# Side-chain edits to a minibinder against Gp147R

The target is Gp147R, from Leporipoxvirus.

Target sequence: MSSYSIKRVNPHLIDKYTFTLIKESDQCFIHKGVFNNTLVVIRTFKKFHKGCKAILELTENEIHNVKSVDRFNLLKVYGFFVDVIDDLPRVSIILEYCTKGYLREVLSKERDLQFKTRLDMALDCCTGLVNVYKYTKKPYEHLSSVNFLVDEDYTTKILCHGLEKTLSVPPFKNINMLAYRPRRILLDIFSKYTEKDDVYSLGVVLWEIFTGCVPFDHATSTDIYDAVVNKNNELKIDTKCPRYIKNIVDRCTSHQEDIRPTVHEVLHKISIYRCIMQADELMETDV

Starting binder sequence: MRRELRRMLQEFVDAGELNEHLAEYLEELLDAFLDDDGRIDPFDREFLLEQMERAIIMYLEFQKIQNGESDRRAERILDRAMRRIRRIF

This is the structural model for those sequences.
Amino acid sequence: MSSYSIKRVNPHLIDKYTFTLIKESDQCFIHKGVFNNTLVVIRTFKKFHKGCKAILELTENEIHNVKSVDRFNLLKVYGFFVDVIDDLPRVSIILEYCTKGYLREVLSKERDLQFKTRLDMALDCCTGLVNVYKYTKKPYEHLSSVNFLVDEDYTTKILCHGLEKTLSVPPFKNINMLAYRPRRILLDIFSKYTEKDDVYSLGVVLWEIFTGCVPFDHATSTDIYDAVVNKNNELKIDTKCPRYIKNIVDRCTSHQEDIRPTVHEVLHKISIYRCIMQADELMETDV
Amino acid sequence: MRRELRRMLQEFVDAGELNEHLAEYLEELLDAFLDDDGRIDPFDREFLLEQMERAIIMYLEFQKIQNGESDRRAERILDRAMRRIRRIF
């Protein structure tokens, strides 16, 4: 049996009658549909070259780490196809369907998520990012809460194709993608990303998970630049949150890179806290 | 072609109009489209130019935020840079 690989699918095998548009951005149409009797998401790139680039990157990553990668919390890619739409070729990627949609959507719609669920989602995000690193061997770049998808049971999975290096308008009006950029990147927007930059972005995602809030809600690019660069504001958890978790998140979003943990260290610390929580639950049942 | 692009970009970097990281990004973008002979498929040319223009625009928008640069100066830099880039390709 071949290892995991992205496969070209004959478009005639796709049941187009099941296609329902669920989201549109300036780069993609996103449909829900049926593939091999399984409900899937179909991401269709509006520009052929962007779809081809995405396929090449996925293929290179598969070749690099096909046999050794732990795939927990990675969104499954079933394959791709090319079709002609309005006399233009369009690339579509067939992805696992996560019924609750983007992490950002879940956090906005479900304000009363229990802390245990928030902790499990945070653990999933860290696990996903660590496993993408094993797969790609390079920084994720441009990480945000729209790069994570949430399943029915709140299992959270990372999109492997969040490699865009330019700022784009997010699918949600009240979120500005600059919110995920550390000061170093805001000072020189085309600097190459490092793991410390990804950890800052991860810290913002963790902040979103534990607060439920939109980072720099309704802020313009100028507002965010001013707050982070000129006023040295750091995104900190203001809501009730265990001190251990607040400390981890605050370290991630520090402007001092040396204070920031590695992605593996963040995963480890959240895992330890999860274990402590389980032990405390057992002690509550007095015997 | 790559050498011509770097030489052109270096003039803008030396003048303080663009910076080194943007120049490196544009070179990497070009490298993704070069064939074995160091040429661009004519079919890909306009797409590559569009991507380069978008990157320069984004850089200049940040220069406006950081340094208060005028819209007029940014537009002149963009026009000059894209004119030079189009001649290379």
């Amino acid at each position: 049996m071949s290892s995991y690989s992205i496969k070209r699918v004959n478009p005639h095998l796709i049941d187009k009658y099941t296609f329902t548009l669920i989201k549109e951005s300036d780069q993609c149409f996103i449909h829900k549909g049926v593939f091999n009797n399984t409900l899937v998401v179909i991401r269709t790139f509006k520009k052929f070259h962007k779809g081809c680039k995405a396929i090449l990157e996925l293929t290179e990553n598969e070749i690099h780490n096909v046999k050794s990668v732990d795939r927990f919390n990675l969104l499954k890619v079933y394959g791709f196809f090319v079709d002609v739409i309005d006399d233009l070729p369009r690339v579509s990627i067939i992805l696992e369907y996560c019924t609750k949609g983007y992490l950002r959507e879940v956090l906005s719609k479900e304000r009363d998520l229990q802390f245990k669920t928030r902790l499990d989602m945070a653990l999933d995000c860290c696990t996903g990012l660590v496993n993408v690193y094993k797969y790609t061997k390079k920084p994720y770049e441009h990480l945000s809460s729209v790069n994570f998808l949430v399943d029915e049971d709140y299992t959270t999975k990372i999109l492997c194709h969040g490699l865009e290096k330019t700022l784009s308008v997010p699918p949600f009006k009240n979120i500005n993608m600059l919110a995920y950029r550390p000061r170093r990147i805001l000072l020189d927007i085309f600097s190459k990303y490092t793991e410390k930059d990804d950890v800052y972005s991860l810290g913002v995602v963790l902040w979103e998970i534990f607060t439920g809030c939109v980072p720099f809600d309704h802020a313009t690019s100028t507002d965010i630049y001013d707050a982070v660069v000129n006023k040295n504001n750091e995104l900190k958890i203001d809501t009730k949150c265990p001190r251990y978790i607040k400390n981890i998140v605050d370290r991630c979003t520090s402007h001092q890179e040396d204070i920031r943990p590695t992605v593996h260290e963040v995963l480890h610390k959240i895992s330890i806290y999860r274990c402590i929580m389980q032990a405390d639950e057992l002690m509550e049942t007095d015997v | 072609m790559r050498r011509e692009l770097r030489r052109m970009l270096q003039e803008f970097v030396d003048a303080g109009e663009l910076n080194e990281h943007l120049a490196e990004y544009l070179e990497e973008l070009l490298d993704a489209f070069l064939d074995d002979d160091g040429r661009i498929d004519p079919f890909d040319r306009e797409f590559l130019l569009e991507q380069m223009e978008r990157a320069i625009i984004m850089y200049l928008e940040f220069q406006k935020i950081q340094n208060g640069e005028s819209d007029r100066r940014a537009e002149r830099i963009l026009d000059r840079a894209m004119r030079r880039i189009r001649r290379i390709f």

All structures and effects described here come from computation, and none is measured experimentally.

Candidate 1. L22P/Y25F/F62A changes binder residues L22 and Y25, which rest on target F190 from helix 2, and F62, which reaches target L178 and I189 from helix 3. Computed binding falls sharply, leaving no reliable pose. Proline may disrupt helix 2 and alanine removes much nonpolar surface, but their effects cannot be separated here.

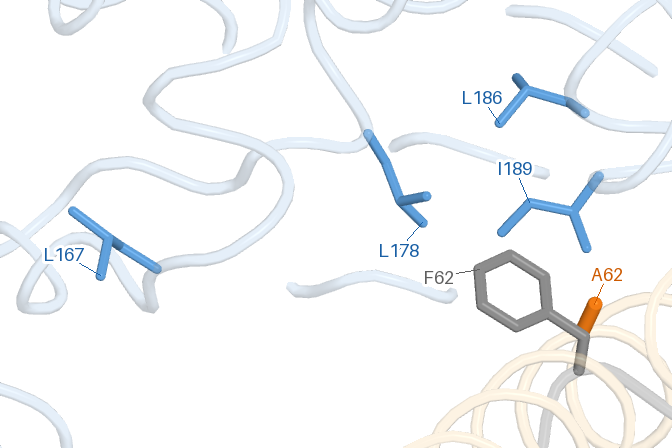
F62A near target L167, L178, L186 and I189, with the old side chain gray, the new one orange and target residues blue. Only one of the repeated predictions is pictured each time, with dashes for its possible hydrogen bonds; the discussion ignores those that don't recur across predictions.

Candidate 2. F62G, again on the starting design, removes the ring that meets target L178 and I189. This is expected to hurt badly, and the binder can no longer be placed with confidence. Glycine probably leaves the hydrophobic patch uncovered and may also loosen helix 3.

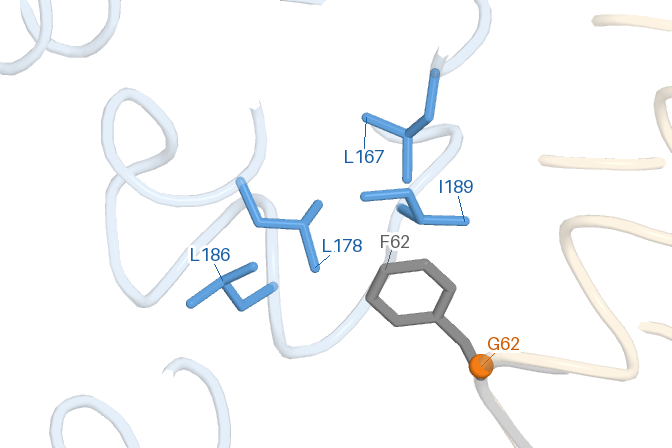
F62G laid onto the earlier design's pose, with target L167, L178, L186 and I189.

Candidate 3. F43L replaces a helix 3 ring that lies against target H49. Computed binding goes up, and this becomes the running best, so later candidates carry L43. The leucine has no persistent target contact, but the binder shifts: its F62 gains target L186 and Y225, and its I65 gains target S221. Releasing H49 may let the far end of the helix settle more closely.

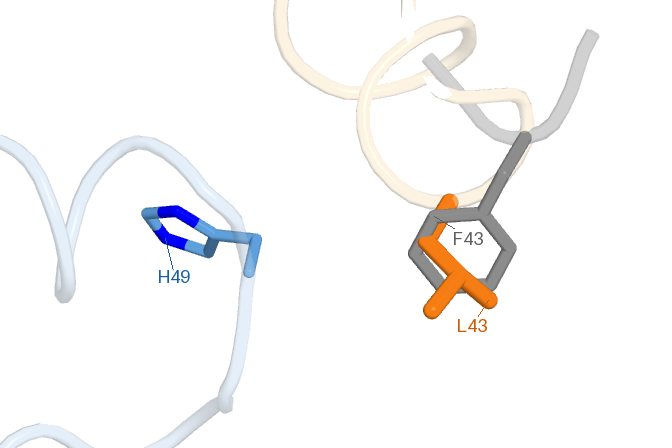
F43L beside target H49.

Candidate 4. Y25F/D35S/Q66F edits binder Y25, on target F190; loop residue D35, which grazes target K50; and Q66 in helix 3, which hydrogen-bonds to the target's L187 backbone and Y225 while lying against that tyrosine. The combination is computed to be strongly unfavorable. F25 keeps F190, S35 makes no lasting contact, and F66 meets Y225 without the hydrogen bonds. Binder I65 also loses target S221. The missing glutamine is a plausible cause, though not isolated here.

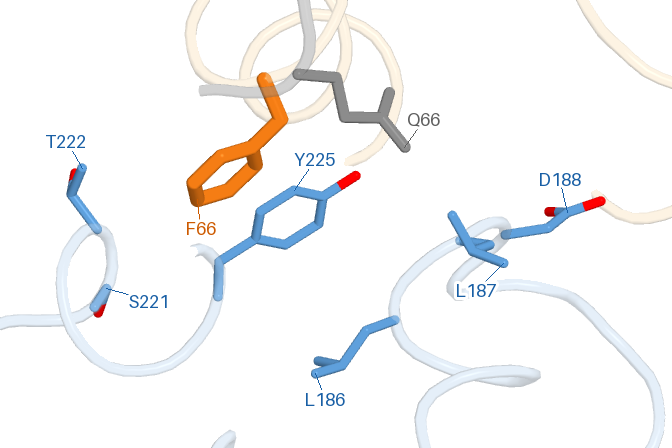
Q66F among target L186, L187, D188, S221, T222 and Y225.

Candidate 5. Q66Y changes only the glutamine bonded to target L187 and Y225. Computed binding drops far below that of the running best. Tyrosine still leans on Y225, but its hydroxyl does not recover the hydrogen bonds. The site seems to suit a slim, flexible amide that can reach the backbone better than it suits a bulky ring.

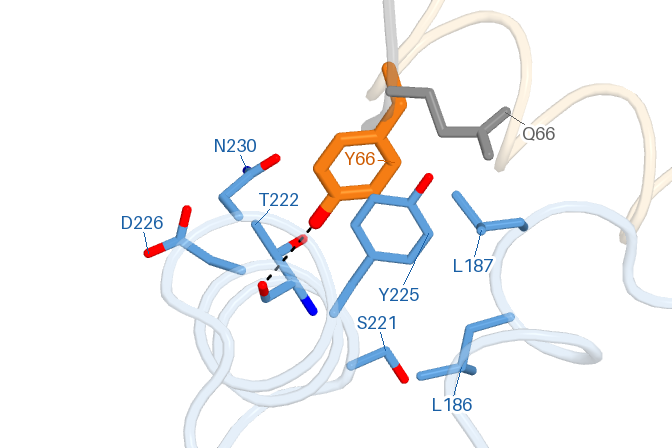
Q66Y with nearby target residues, including L187, T222 and Y225.

Candidate 6. R6K/H21S/F47L spans helices 1, 2 and 3. Binder R6 has no regular partner, H21 hydrogen-bonds to target D188 and S191 while nestling against them and F190, and F47 rests on target H49. Together the edits are expected to hurt. K6 stays free, S21 keeps the D188 bond and F190 but loses S191, and L47 only brushes target K50. Binder F62 also loses target L186 and Y225, so the smaller side chains may loosen the fit more widely.

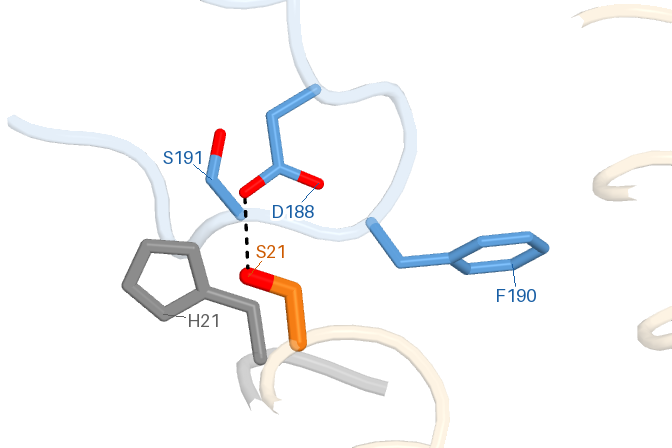
H21S beside target D188, F190 and S191.

Candidate 7. R54T shortens a helix 3 arginine that only just reaches target Q27. Computed binding goes down. Threonine makes no sustained contact, but so small a loss hardly explains the result. Its β-branched shape, generally less suited to helices, may contribute.

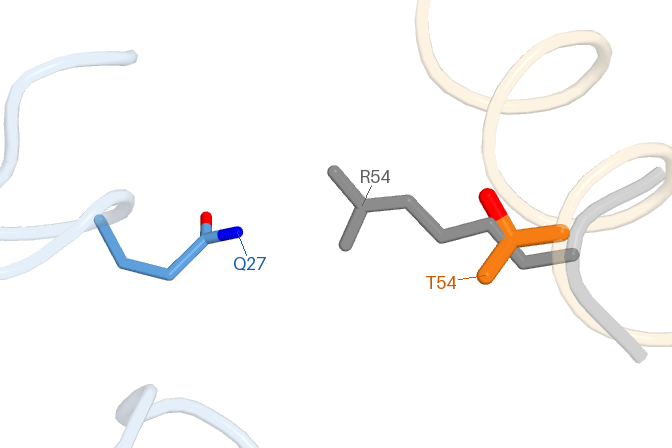
R54T near target Q27.

Candidate 8. E28K reverses the charge of a helix 2 glutamate that forms a salt bridge with target K192. The edit is computed to be highly unfavorable. The new lysine finds no stable partner, and binder I65 loses target S221. An attraction has probably become a repulsion, with effects that extend to helix 3.

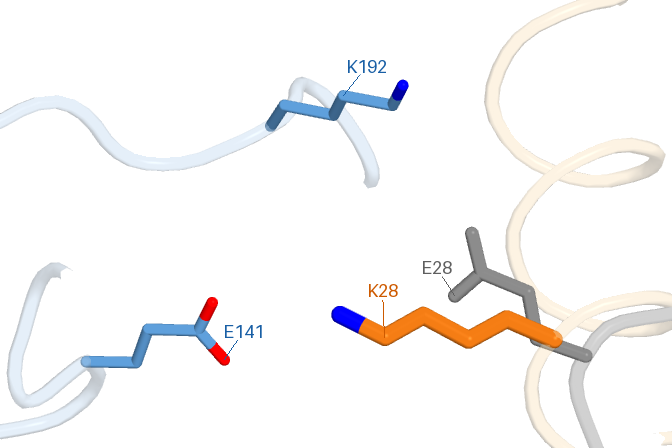
E28K with target E141 and K192.

Candidate 9. L22K/D35Y/R54L replaces the binder's L22, which sits against target F190, and its D35 and R54, which skim target K50 and Q27 respectively. Computed binding plunges. There is no trustworthy pose to interpret, although placing a charge against the F190 ring is one likely cost.

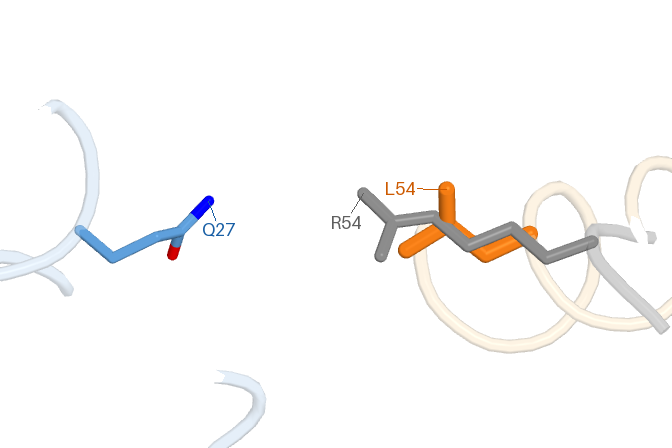
R54L near target Q27.

Candidate 10. Y25H puts a smaller, more polar ring where helix 2 meets target F190. This is expected to hurt. Histidine still touches F190, while the pose shifts and binder F47 picks up target K50. The contacts offer no clear explanation, though histidine may cover F190 less well in this setting.

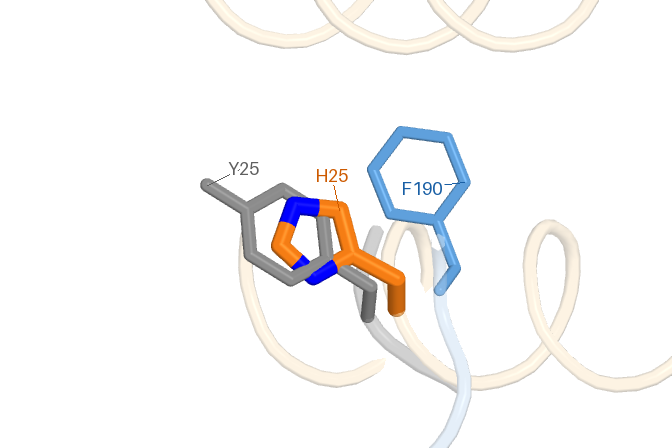
Y25H beside target F190.

Candidate 11. L22I swaps the leucine against target F190 for its isomer. The swap is computed to be unfavorable. Isoleucine retains that contact, so the cause is presumably subtler: branching nearer the backbone may fit the ring, or helix 2, less comfortably.

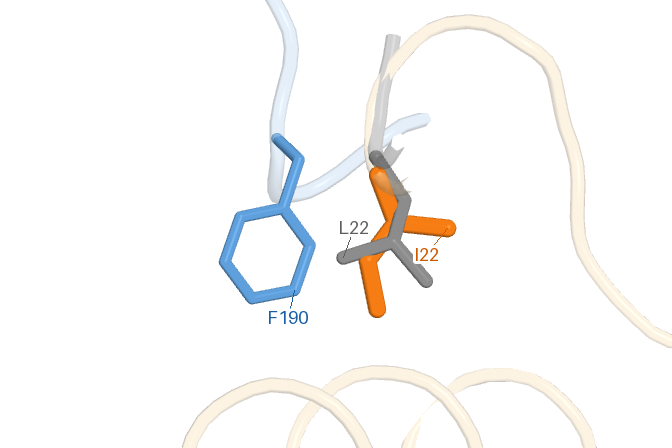
L22I beside target F190.

Candidate 12. N19Y/L22I/Q66L alters the binder's loop asparagine, hydrogen-bonded to target D188, along with the leucine on target F190 and the glutamine bonded to target L187 and Y225. Computed binding goes down steeply, and no dependable pose emerges. Removing the hydrogen-bonding amides probably adds to the cost already seen for L22I.

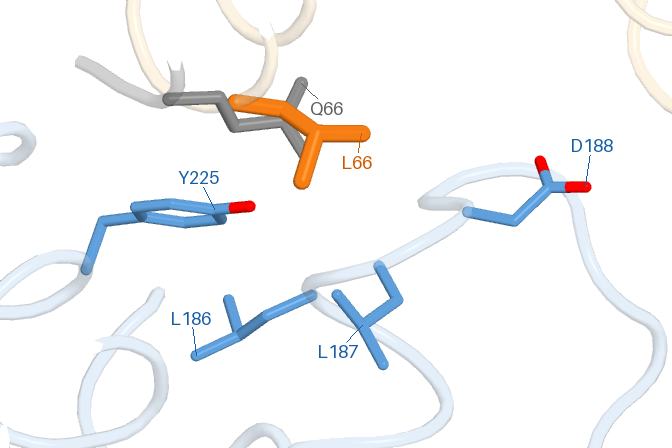
Q66L with target L186, L187, D188 and Y225.

Candidate 13. H21S/F47Y/Q66P changes binder H21, at target D188, F190 and S191; F47, on target H49; and Q66, at target L187 and Y225. The set is expected to hurt. S21 holds D188 and F190 but not S191, Y47 lies on target K47, P66 has no steady partner, and binder I65 loses target S221. Lost hydrogen bonds probably contribute. The decline is milder than in the other candidates that replace Q66, hinting that bulky hydrophobic groups there carry an extra cost, though the accompanying edits blur the comparison.

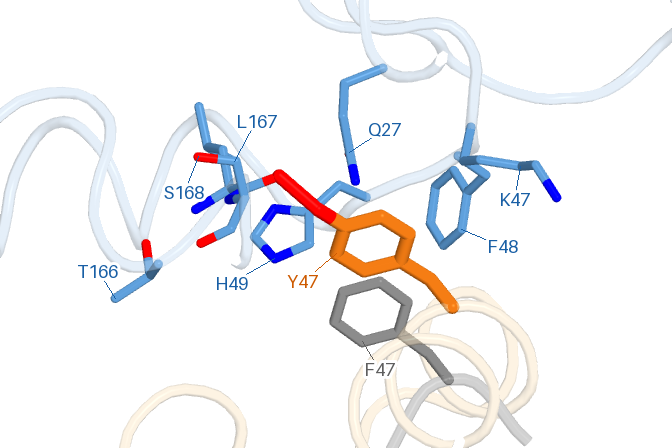
F47Y with surrounding target residues, including Q27, K47, F48 and H49.

Candidate 14. Y25V exchanges the helix 2 ring on target F190 for a short, branched side chain. Computed binding goes down by a wide margin. Valine still reaches F190, but binder H21 loses its hydrogen bond to target S191. Since histidine costs less at position 25, a ring there may help both to cover F190 and to position neighboring side chains.

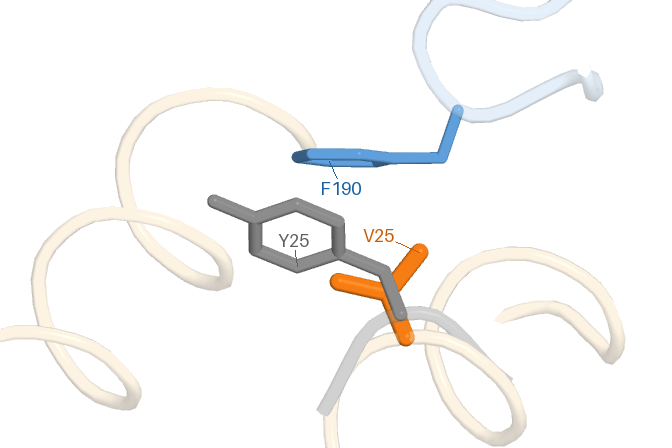
Y25V beside target F190.

Candidate 15. H21N/Y25H/F62M edits binder H21, at target D188, F190 and S191; Y25, also on F190; and F62, against target L178, L186, I189 and Y225. The combination is computed to be favorable and becomes the running best. N21 keeps the D188 hydrogen bond and touches D188 and F190, though not S191. H25 stays on F190, and M62 retains all of phenylalanine's partners. Flexible methionine may fit the patch better, or N21 and H25 may suit each other. No single edit can take the credit, but Y25H was unfavorable alone, so its companions appear to offset or alter its effect.

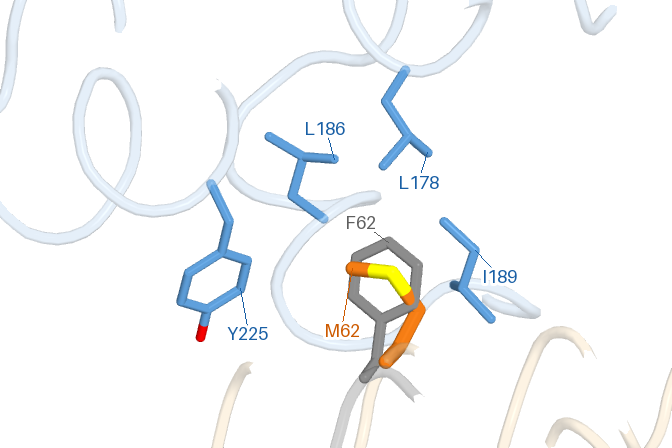
F62M among target L178, L186, I189 and Y225.

The overall best is candidate 15, carrying H21N/Y25H/F43L/F62M. Its computed binding is far above that of the starting design, and its interface is predicted with confidence.

Final binder sequence: MRRELRRMLQEFVDAGELNENLAEHLEELLDAFLDDDGRIDPLDREFLLEQMERAIIMYLEMQKIQNGESDRRAERILDRAMRRIRRIF

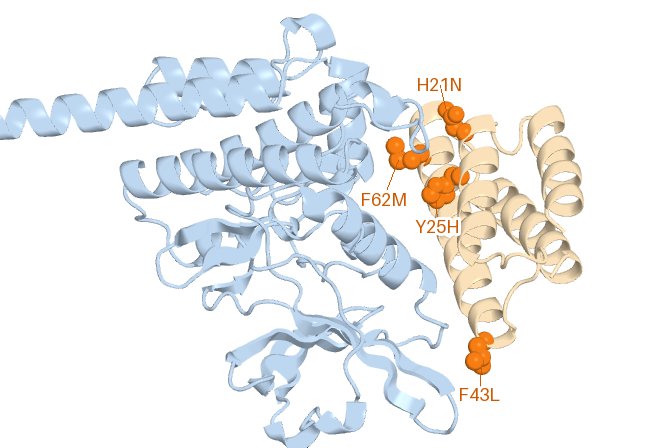
The whole final complex, with the target pale blue, the binder pale orange and side chains that differ from the start as orange spheres.

The predictions favor a binder that surrounds target F190 and covers the nearby hydrophobic patch. Binder N21, L22, H25, A55, M58 and Y59 gather around F190, with leucine preferred at 22 and a ring at 25. Position 62 calls for a sizable nonpolar side chain, methionine or phenylalanine, against target L178, L186, I189 and Y225. Binder I65 extends that surface onto target S221, T222 and Y225.

Around this core, the predictions favor specific polar partners: hydrogen-bond donors at binder positions 19 and 21 for target D188, an acid at 28 for target K192, and glutamine at 66 for the target's L187 backbone. Leucine is preferred to phenylalanine at 43 and arginine to threonine at 54. In the final model L43 rests on target P89 and R54 forms a salt bridge with target D26, while binder D41, D44 and F47 engage the target loop bearing K47, H49 and K50.

The edits expected to hurt most on their own are stripping away the side chain at 62, reversing the charge at 28, and placing tyrosine at 66 or valine at 25. β-branched replacements at helical positions 22 and 54 are also worth avoiding, and proline or lysine at 22 is suspect, although each appears only alongside other edits.